Designing a nanobody against CutA

A glutamate, flanked by a tyrosine and a leucine, sits on a loop of our target, the divalent-cation tolerance protein CutA from the FCB group of bacteria. Every structure and outcome here is computed rather than measured.

The target sequence is: MSETGVHLVYSTTASEEEAAGIARVVVEERLAACANIIPTIRSIYRWQNKVEDDHEALLFLKTQSDCVPALISRIQTLHTYELPDIIALPLERGYQPYLDWVIDNTGSP

The starting nanobody is: EVQLVESGGGLVQTGDSLRLSCAASGSTLSDYASAWFRQAPGKQRELVARVLTSGGINYADFAKVRFTISRDTAKQTVYLQMSSLRPEDTAVYYCAVLDGKTAYWGQGTQVTVSS

The two are predicted to dock like this:
């Protein structure tokens, strides 16, 4: 199994508006080719010895593997959480013309 | 109720240094993470630096060399020391206190760096 050279990057935000703000910046800057936003998700997690149960927005980004460090750094600066979840997953396989499109639309022009 | 008051902004020249201060109410800094954000005209607000509850510090890439965040919990004050200022550092600088996913904001202080 060969790596596709494309990553999915996952982050959650306090609101859909915050997710959209991050998405516009990173797509415009060619750090991601596209963003997908789920406006509301239910999040259950431990924080300071309590189980929290609240709502967030979910942000998915697709980018080439070489852009991942810069993308993580940029999301971190746009994010307002104390400890933002920014997670990169390498993609093993995909529809090659779409993966090519992701690569063509990220990184230096 | 969390209250944050920034001070120290102003007009400076390229290459100057400037220290921003943020006074926090009560014992806020003992319990919560602190941060400085900035927003330039027409841009999204962005993190400058963050001090975690654990004491760890995160900087934005542009700030790692030129800016230092610190805090004095006895005085309930968080600071941003800025050096080698450039025109692109021109922005409103906001103090924030972070409690997990919730942010509390100060009013902001303007920093303008002339060429």
């Amino acid at each position: 199994m060969s790596e596709t050279g494309v990553h999915l990057v996952y982050s959650t935000t306090a609101s859909e508006e915050e997710a959209a703000g991050i998405a516009r910046v990173v797509v415009e800057e060619r750090l991601a080719a596209c963003a997908n936003i789920i406006p509301t998700i239910r999040s259950i997690y431990r924080w300071q010895n309590k189980v929290e149960d609240d709502h967030e927005a979910l942000l998915f980004l697709k980018t080439q593997s070489d852009c991942v460090p810069a993308l993580i750094s940029r999301i971190q600066t746009l994010h307002t959480y104390e400890l933002p979840d920014i997670i990169a997953l390498p993609l093993e396989r995909g529809y090659q013309p779409y993966l090519d499109w992701v690569i063509d639309n990220t990184g230096s022009p | 109720e969390v209250q944050l008051v920034e001070s120290g902004g102003g007009l400076v020249q390229t290459g100057d240094s400037l220290r921003l201060s943020c006074a926090a109410s009560g014992s806020t800094l003992s319990d919560y993470a602190s941060a400085w954000f900035r927003q330039a005209p027409g841009k999204q607000r962005e993190l400058v630096a963050r001090v975690l509850t654990s004491g760890g510090i995160n900087y934005a890439d542009f700030a790692k060399v030129r800016f230092t965040i610190s805090r004095d919990t006895a005085k309930q004050t968080v600071y941003l020391q800025m050096s080698s200022l450039r025109p692109e550092d021109t922005a409103v600088y906001y103090c924030a206190v972070l409690d997990g996913k919730t942010a509390y904001w100060g009013q902001g202080t303007q920093v303008t760096v002339s060429s």

Numbering runs sequentially along each chain, without an antibody scheme. At the start, the binder's recognition loops (CDRs) gather around the target's Glu82, while its framework lies against the target's Thr77 and Thr80. Each candidate modifies the incumbent, the best design so far.

Would we miss a better binder by dropping the candidate with valine in place of Asn58 in CDR2? No, predicted binding is about the same, so the incumbent stays. Either side chain only grazes the target's Gln76, which may be why polarity matters little.

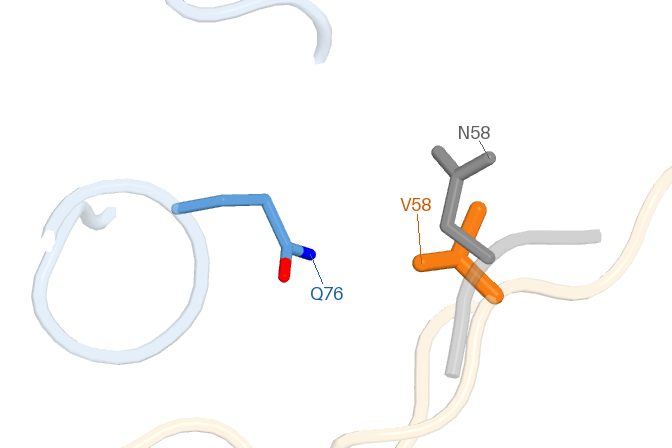
Valine in place of Asn58 near Gln76, with the old side chain gray, the new orange and target residues blue. Dashes in these pictures mark polar contacts in a single prediction; the text follows the consensus of the predictions, so the two can differ.

Does lysine in place of Arg50 in CDR2, with arginine in place of Ala103 in CDR3, outperform the incumbent? It does in the prediction, and both carry forward. Arg50 only brushed the target, whereas Lys50 hydrogen-bonds to the backbone of the target's Tyr81 and Glu82. Ala103 hardly reached the target's Thr80; Arg103 packs and hydrogen-bonds there and forms a salt bridge, a pairing of opposite charges, with the target's Glu18. Either substitution could be responsible.

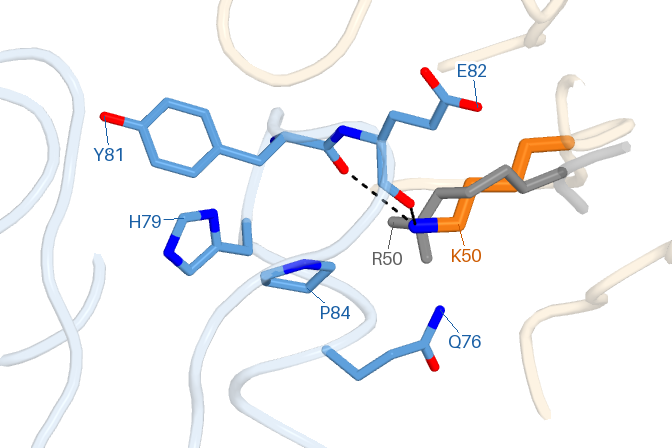
Lysine in place of Arg50, with target residues including Tyr81 and Glu82.

With serine in place of Gly100 and tyrosine in place of Arg103, both in CDR3, does the binder attach better? No, predicted attachment is far worse, and no reliable pose emerges. Gly100 hydrogen-bonded through its backbone to the target's Glu82, a close approach that a side chain might hinder. Tyrosine also lacks the charge to pair with the target's Glu18.

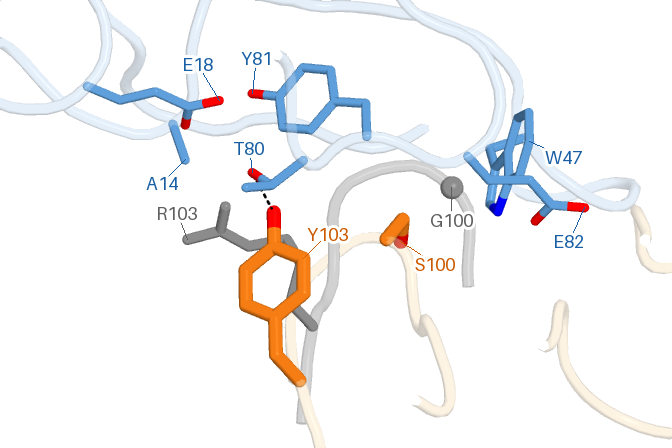
Tyrosine in place of Arg103 and serine in place of Gly100, with the target's Glu18, Thr80 and Glu82.

Is threonine in place of Gly100, alone, worth keeping? No, predicted binding declines. Threonine packs against the target's Tyr45 and Tyr81, but the backbone bonds to its Glu82 vanish, as does the bond from the binder's Asp99 to the target's Trp47. New salt bridges from the binder's Lys101 do not compensate. Glycine's small size and flexibility probably let this loop sit close.

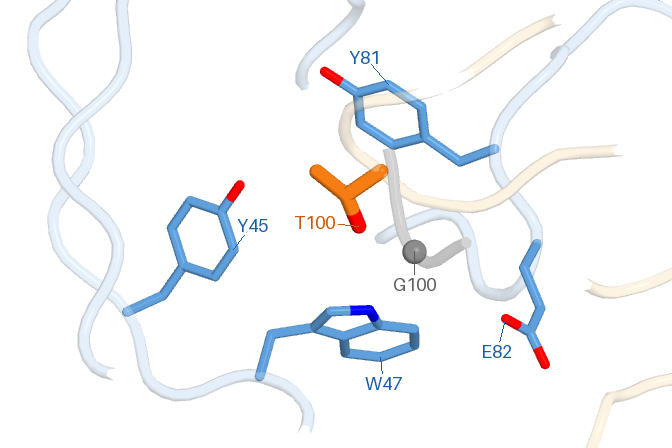
Threonine in place of Gly100, with the target's Tyr45, Trp47, Tyr81 and Glu82.

Can we say that leucine in place of Lys50, with valine in place of Thr53 in CDR2, beats the incumbent? No, it is predicted to fall far behind, without a dependable pose. Both original side chains hydrogen-bonded to the target's Glu82 or its neighboring backbone, which these hydrocarbon replacements cannot do.

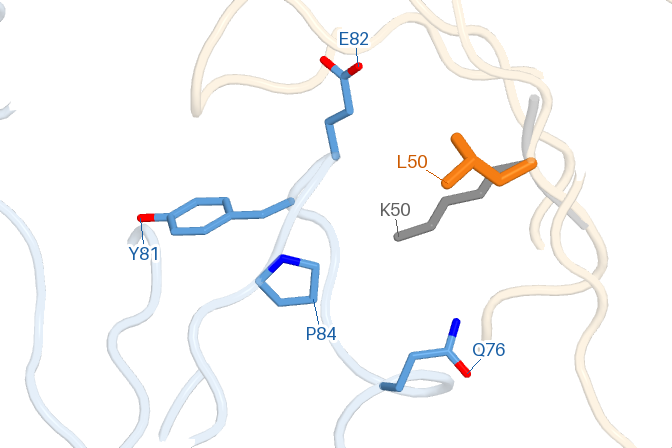
Leucine in place of Lys50, laid onto the earlier pose, near the target's Tyr81 and Glu82.

Does attachment improve with glycine in place of both Ala33 (CDR1) and Ser54 (CDR2), arginine in place of Lys50, and alanine in place of Arg103? No, it is modelled as weaker. Arg50 does hydrogen-bond to the target's Gln76, His79 and Tyr81. But Gly33 loses alanine's packing on the target's Glu82, and Ala103 gives up the salt bridge to its Glu18, plausibly outweighing those bonds. Position 54 makes no lasting contact either way.

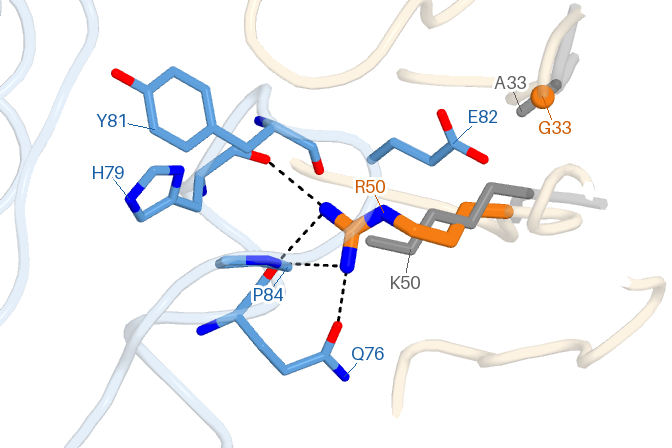
Arginine in place of Lys50 and glycine in place of Ala33, with the target's Gln76, His79, Tyr81 and Glu82.

Would discarding glutamine in place of Lys50, with arginine in place of Gly100, cost us a better binder? No, predicted binding drops sharply and the pose is uncertain. Glutamine removes a positive charge beside the target's Glu82, and arginine may crowd the spot where glycine's backbone bonded to it.

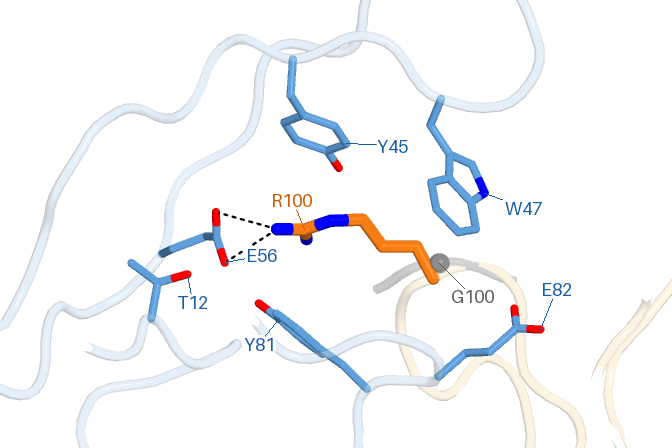
Arginine in place of Gly100, with target residues including Tyr45, Trp47 and Glu82.

Is the incumbent outperformed by serine in place of Asn58, tryptophan in place of Leu98, aspartate in place of Gly100 and lysine in place of Arg103? No, this candidate is predicted to be far worse, with no trustworthy pose. Leu98, in CDR3, packed on the target's Glu82. Extra bulk there, or aspartate's negative charge nearby, could be disruptive, though the causes cannot be separated.

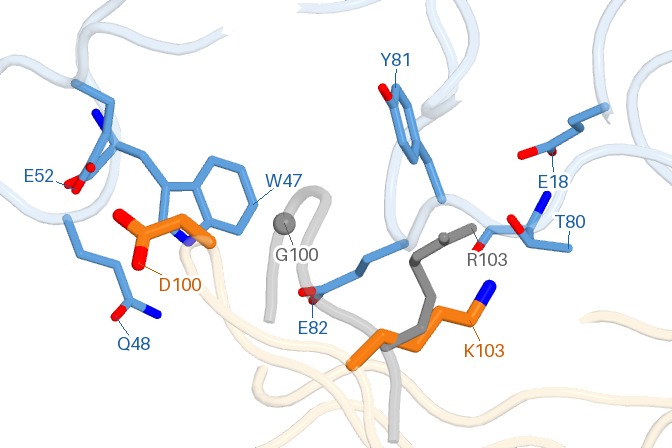
Aspartate in place of Gly100 and lysine in place of Arg103, laid onto the earlier pose, with the target's Glu18 and Glu82.

Does the binder hold on better with proline in place of Thr53 and isoleucine in place of Lys101 in CDR3? No, its predicted hold is far poorer, with no convincing pose. Proline cannot donate threonine's hydrogen bonds to the target's Glu82. Lysine laid its long chain against the target's Tyr45 and Tyr81 and paired with its Glu56, whereas isoleucine is shorter and uncharged.

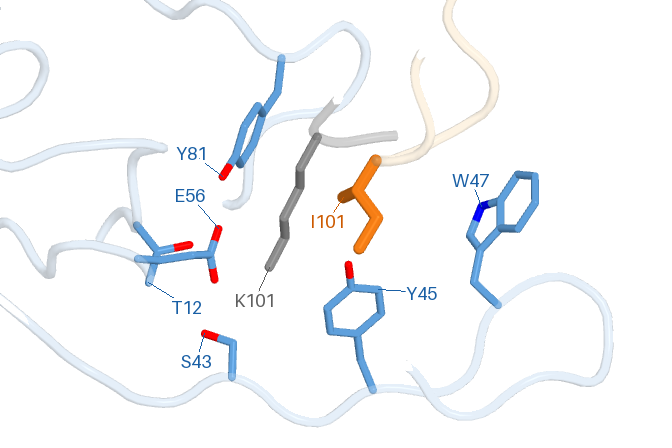
Isoleucine in place of Lys101, with target residues including Tyr45, Glu56 and Tyr81.

If we drop arginine in place of Thr102 in CDR3, do we miss a better binder? Yes, it is predicted to bind better and becomes the incumbent. Threonine had no stable contact, while arginine reaches the target's Glu52 for a salt bridge, the likely source of the gain. The binder's Arg103 also now packs on the target's Tyr81.

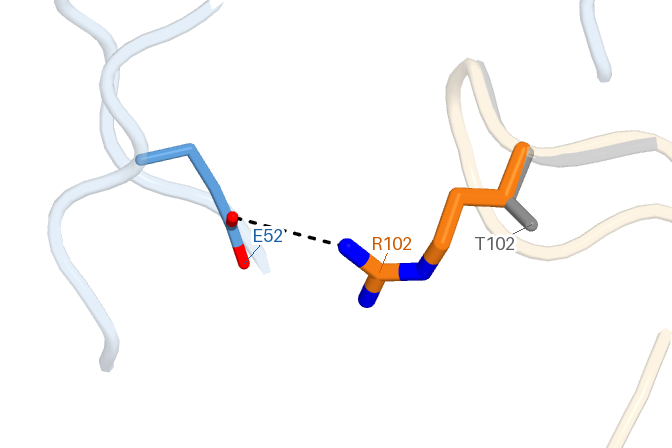
Arginine in place of Thr102, with the target's Glu52.

Does the candidate with threonine in place of Ser34, arginine in place of Lys50, serine in place of Thr53 and glutamine in place of Arg103 come out ahead? No, it is predicted to underperform. Position 34, in CDR1, stays out of steady contact, and Ser53 keeps the hydrogen bond to the target's Glu82. Arg50 bonds to the target's backbone at Tyr81 but not Glu82, and Gln103 holds the target's Thr80 but loses the salt bridge to Glu18. Either loss might matter.

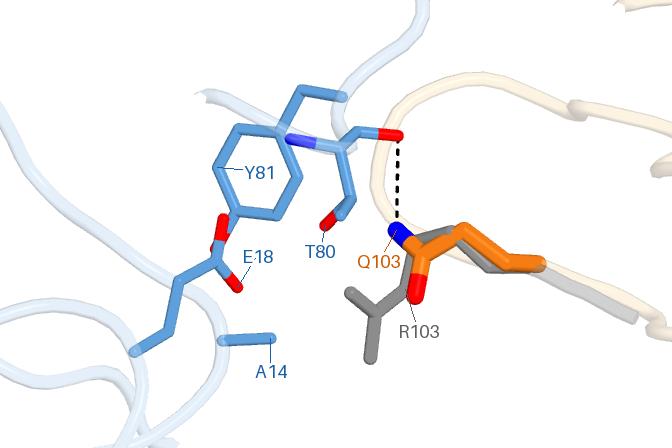
Glutamine in place of Arg103, with target residues including Glu18, Thr80 and Tyr81.

Does the binder attach better with CDR2 carrying glutamine in place of Leu52, tyrosine in place of Thr53, asparagine in place of Ser54 and leucine in place of Asn58? Yes, predicted attachment improves, and all four carry forward. Tyr53 trades threonine's hydrogen bond to the target's Glu82 for packing on its Trp47 and Leu83, nonpolar partners that suit an aromatic ring. Gln52 and Leu58 merely skim the target's Gln76, and Asn54 makes no steady contact. Tyrosine has the most visible role, but is not tested alone.

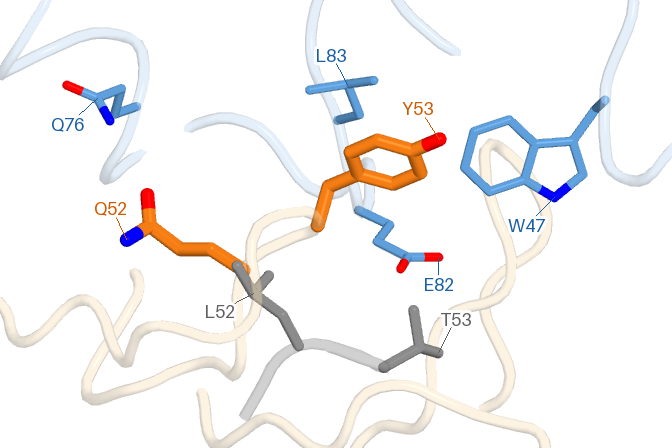
Tyrosine in place of Thr53 and glutamine in place of Leu52, the old binder laid onto the new pose, with the target's Trp47, Gln76 and Leu83.

Should we keep methionine in place of Tyr53, serine in place of Gly100, threonine in place of Lys101 and lysine in place of Arg103? No, predicted binding falls steeply, leaving no credible pose. The originals together engaged the target's Trp47, Glu82, Glu56 and Glu18, so blame cannot be assigned.

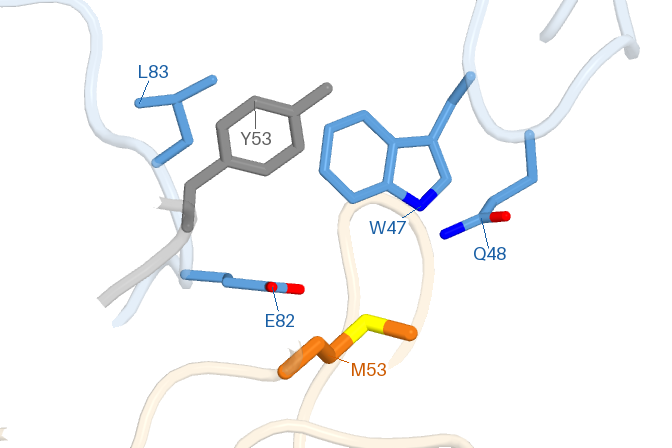
Methionine in place of Tyr53, laid onto the earlier pose, near the target's Trp47 and Leu83.

Does isoleucine in place of Tyr53, with proline in place of Leu58, surpass the incumbent? No, it trails in the prediction. Isoleucine only brushes the target's Glu82 and loses the packing on its Trp47 and Leu83, suggesting that being nonpolar is not enough without reach. Pro58 loses touch with the target, and the binder's Lys50 loses its bond to the target's Tyr81.

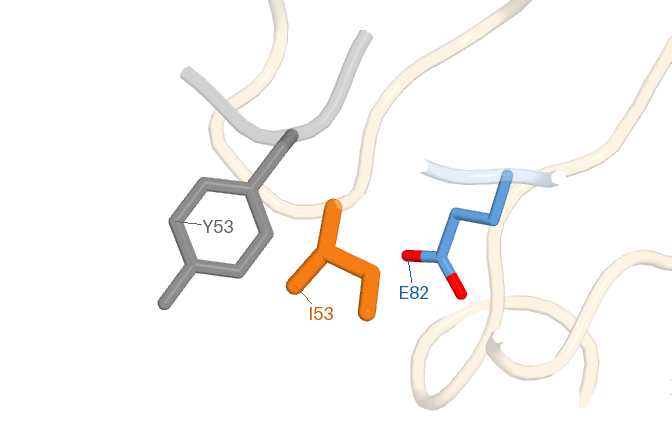
Isoleucine in place of Tyr53, the old binder laid onto the new pose, with the target's Glu82.

Is attachment better with just alanine in place of Leu58? No, it is expected to weaken. Losing leucine's faint touch on the target's Gln76 hardly explains this. The binder's Tyr53 also stops packing on the target's Trp47, so the effect may be indirect.

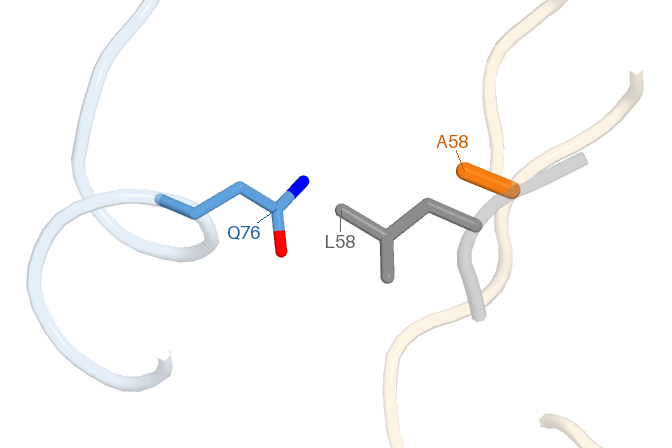
Alanine in place of Leu58, with the target's Gln76.

Would passing over proline in place of Arg102 mean missing a better binder? No, predicted binding is far worse. Proline packs on the target's Thr80 and Tyr81 but forfeits the salt bridge to its Glu52. The binder's Arg103 also loses its bonds to the target's Glu18 and Thr80, suggesting that the rigid ring reshapes CDR3.

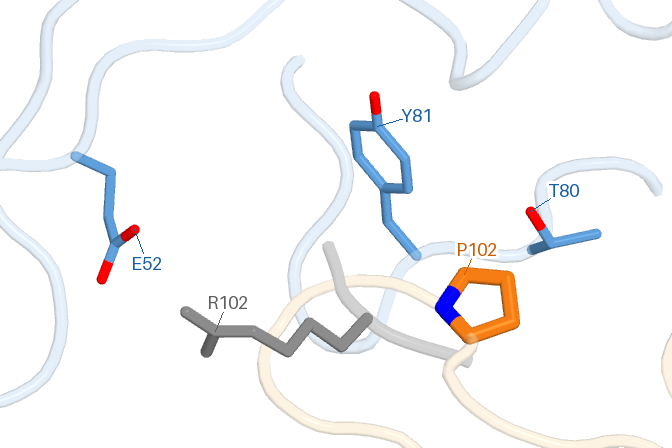
Proline in place of Arg102, with the target's Glu52, Thr80 and Tyr81.

The best design overall carries Lys50, Gln52, Tyr53, Asn54, Leu58, Arg102 and Arg103. It is predicted to bind far better than the start, with a confidently modelled interface.

Its sequence is: EVQLVESGGGLVQTGDSLRLSCAASGSTLSDYASAWFRQAPGKQRELVAKVQYNGGILYADFAKVRFTISRDTAKQTVYLQMSSLRPEDTAVYYCAVLDGKRRYWGQGTQVTVSS

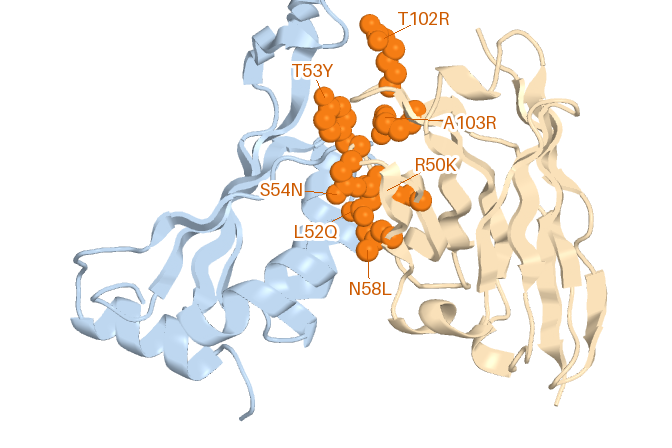
The final complex, with the target pale blue, the binder pale orange and side chains that differ from the start as orange spheres.

For this target, the predictions favor a binder that grips the backbone around the target's Glu82, using glycine at binder position 100 and lysine at 50, with Ala33 and Leu98 packed alongside. They favor long, positive side chains at 101, 102 and 103, meeting the target's Glu56, Glu52 and Glu18 respectively. An aromatic ring at 53 appears to suit the target's Trp47 and Leu83, and leucine is preferred to alanine at 58. The unchanged framework residues Phe37, Leu47 and Trp105 cover the target's Thr77 and Thr80, while the binder's Glu46 pairs with the target's Arg74.

The predictions argue against a side chain at 100 and proline at 102. Removing the charge at 50, 101 or 103 also looks unfavorable, though that evidence comes only from combined substitutions.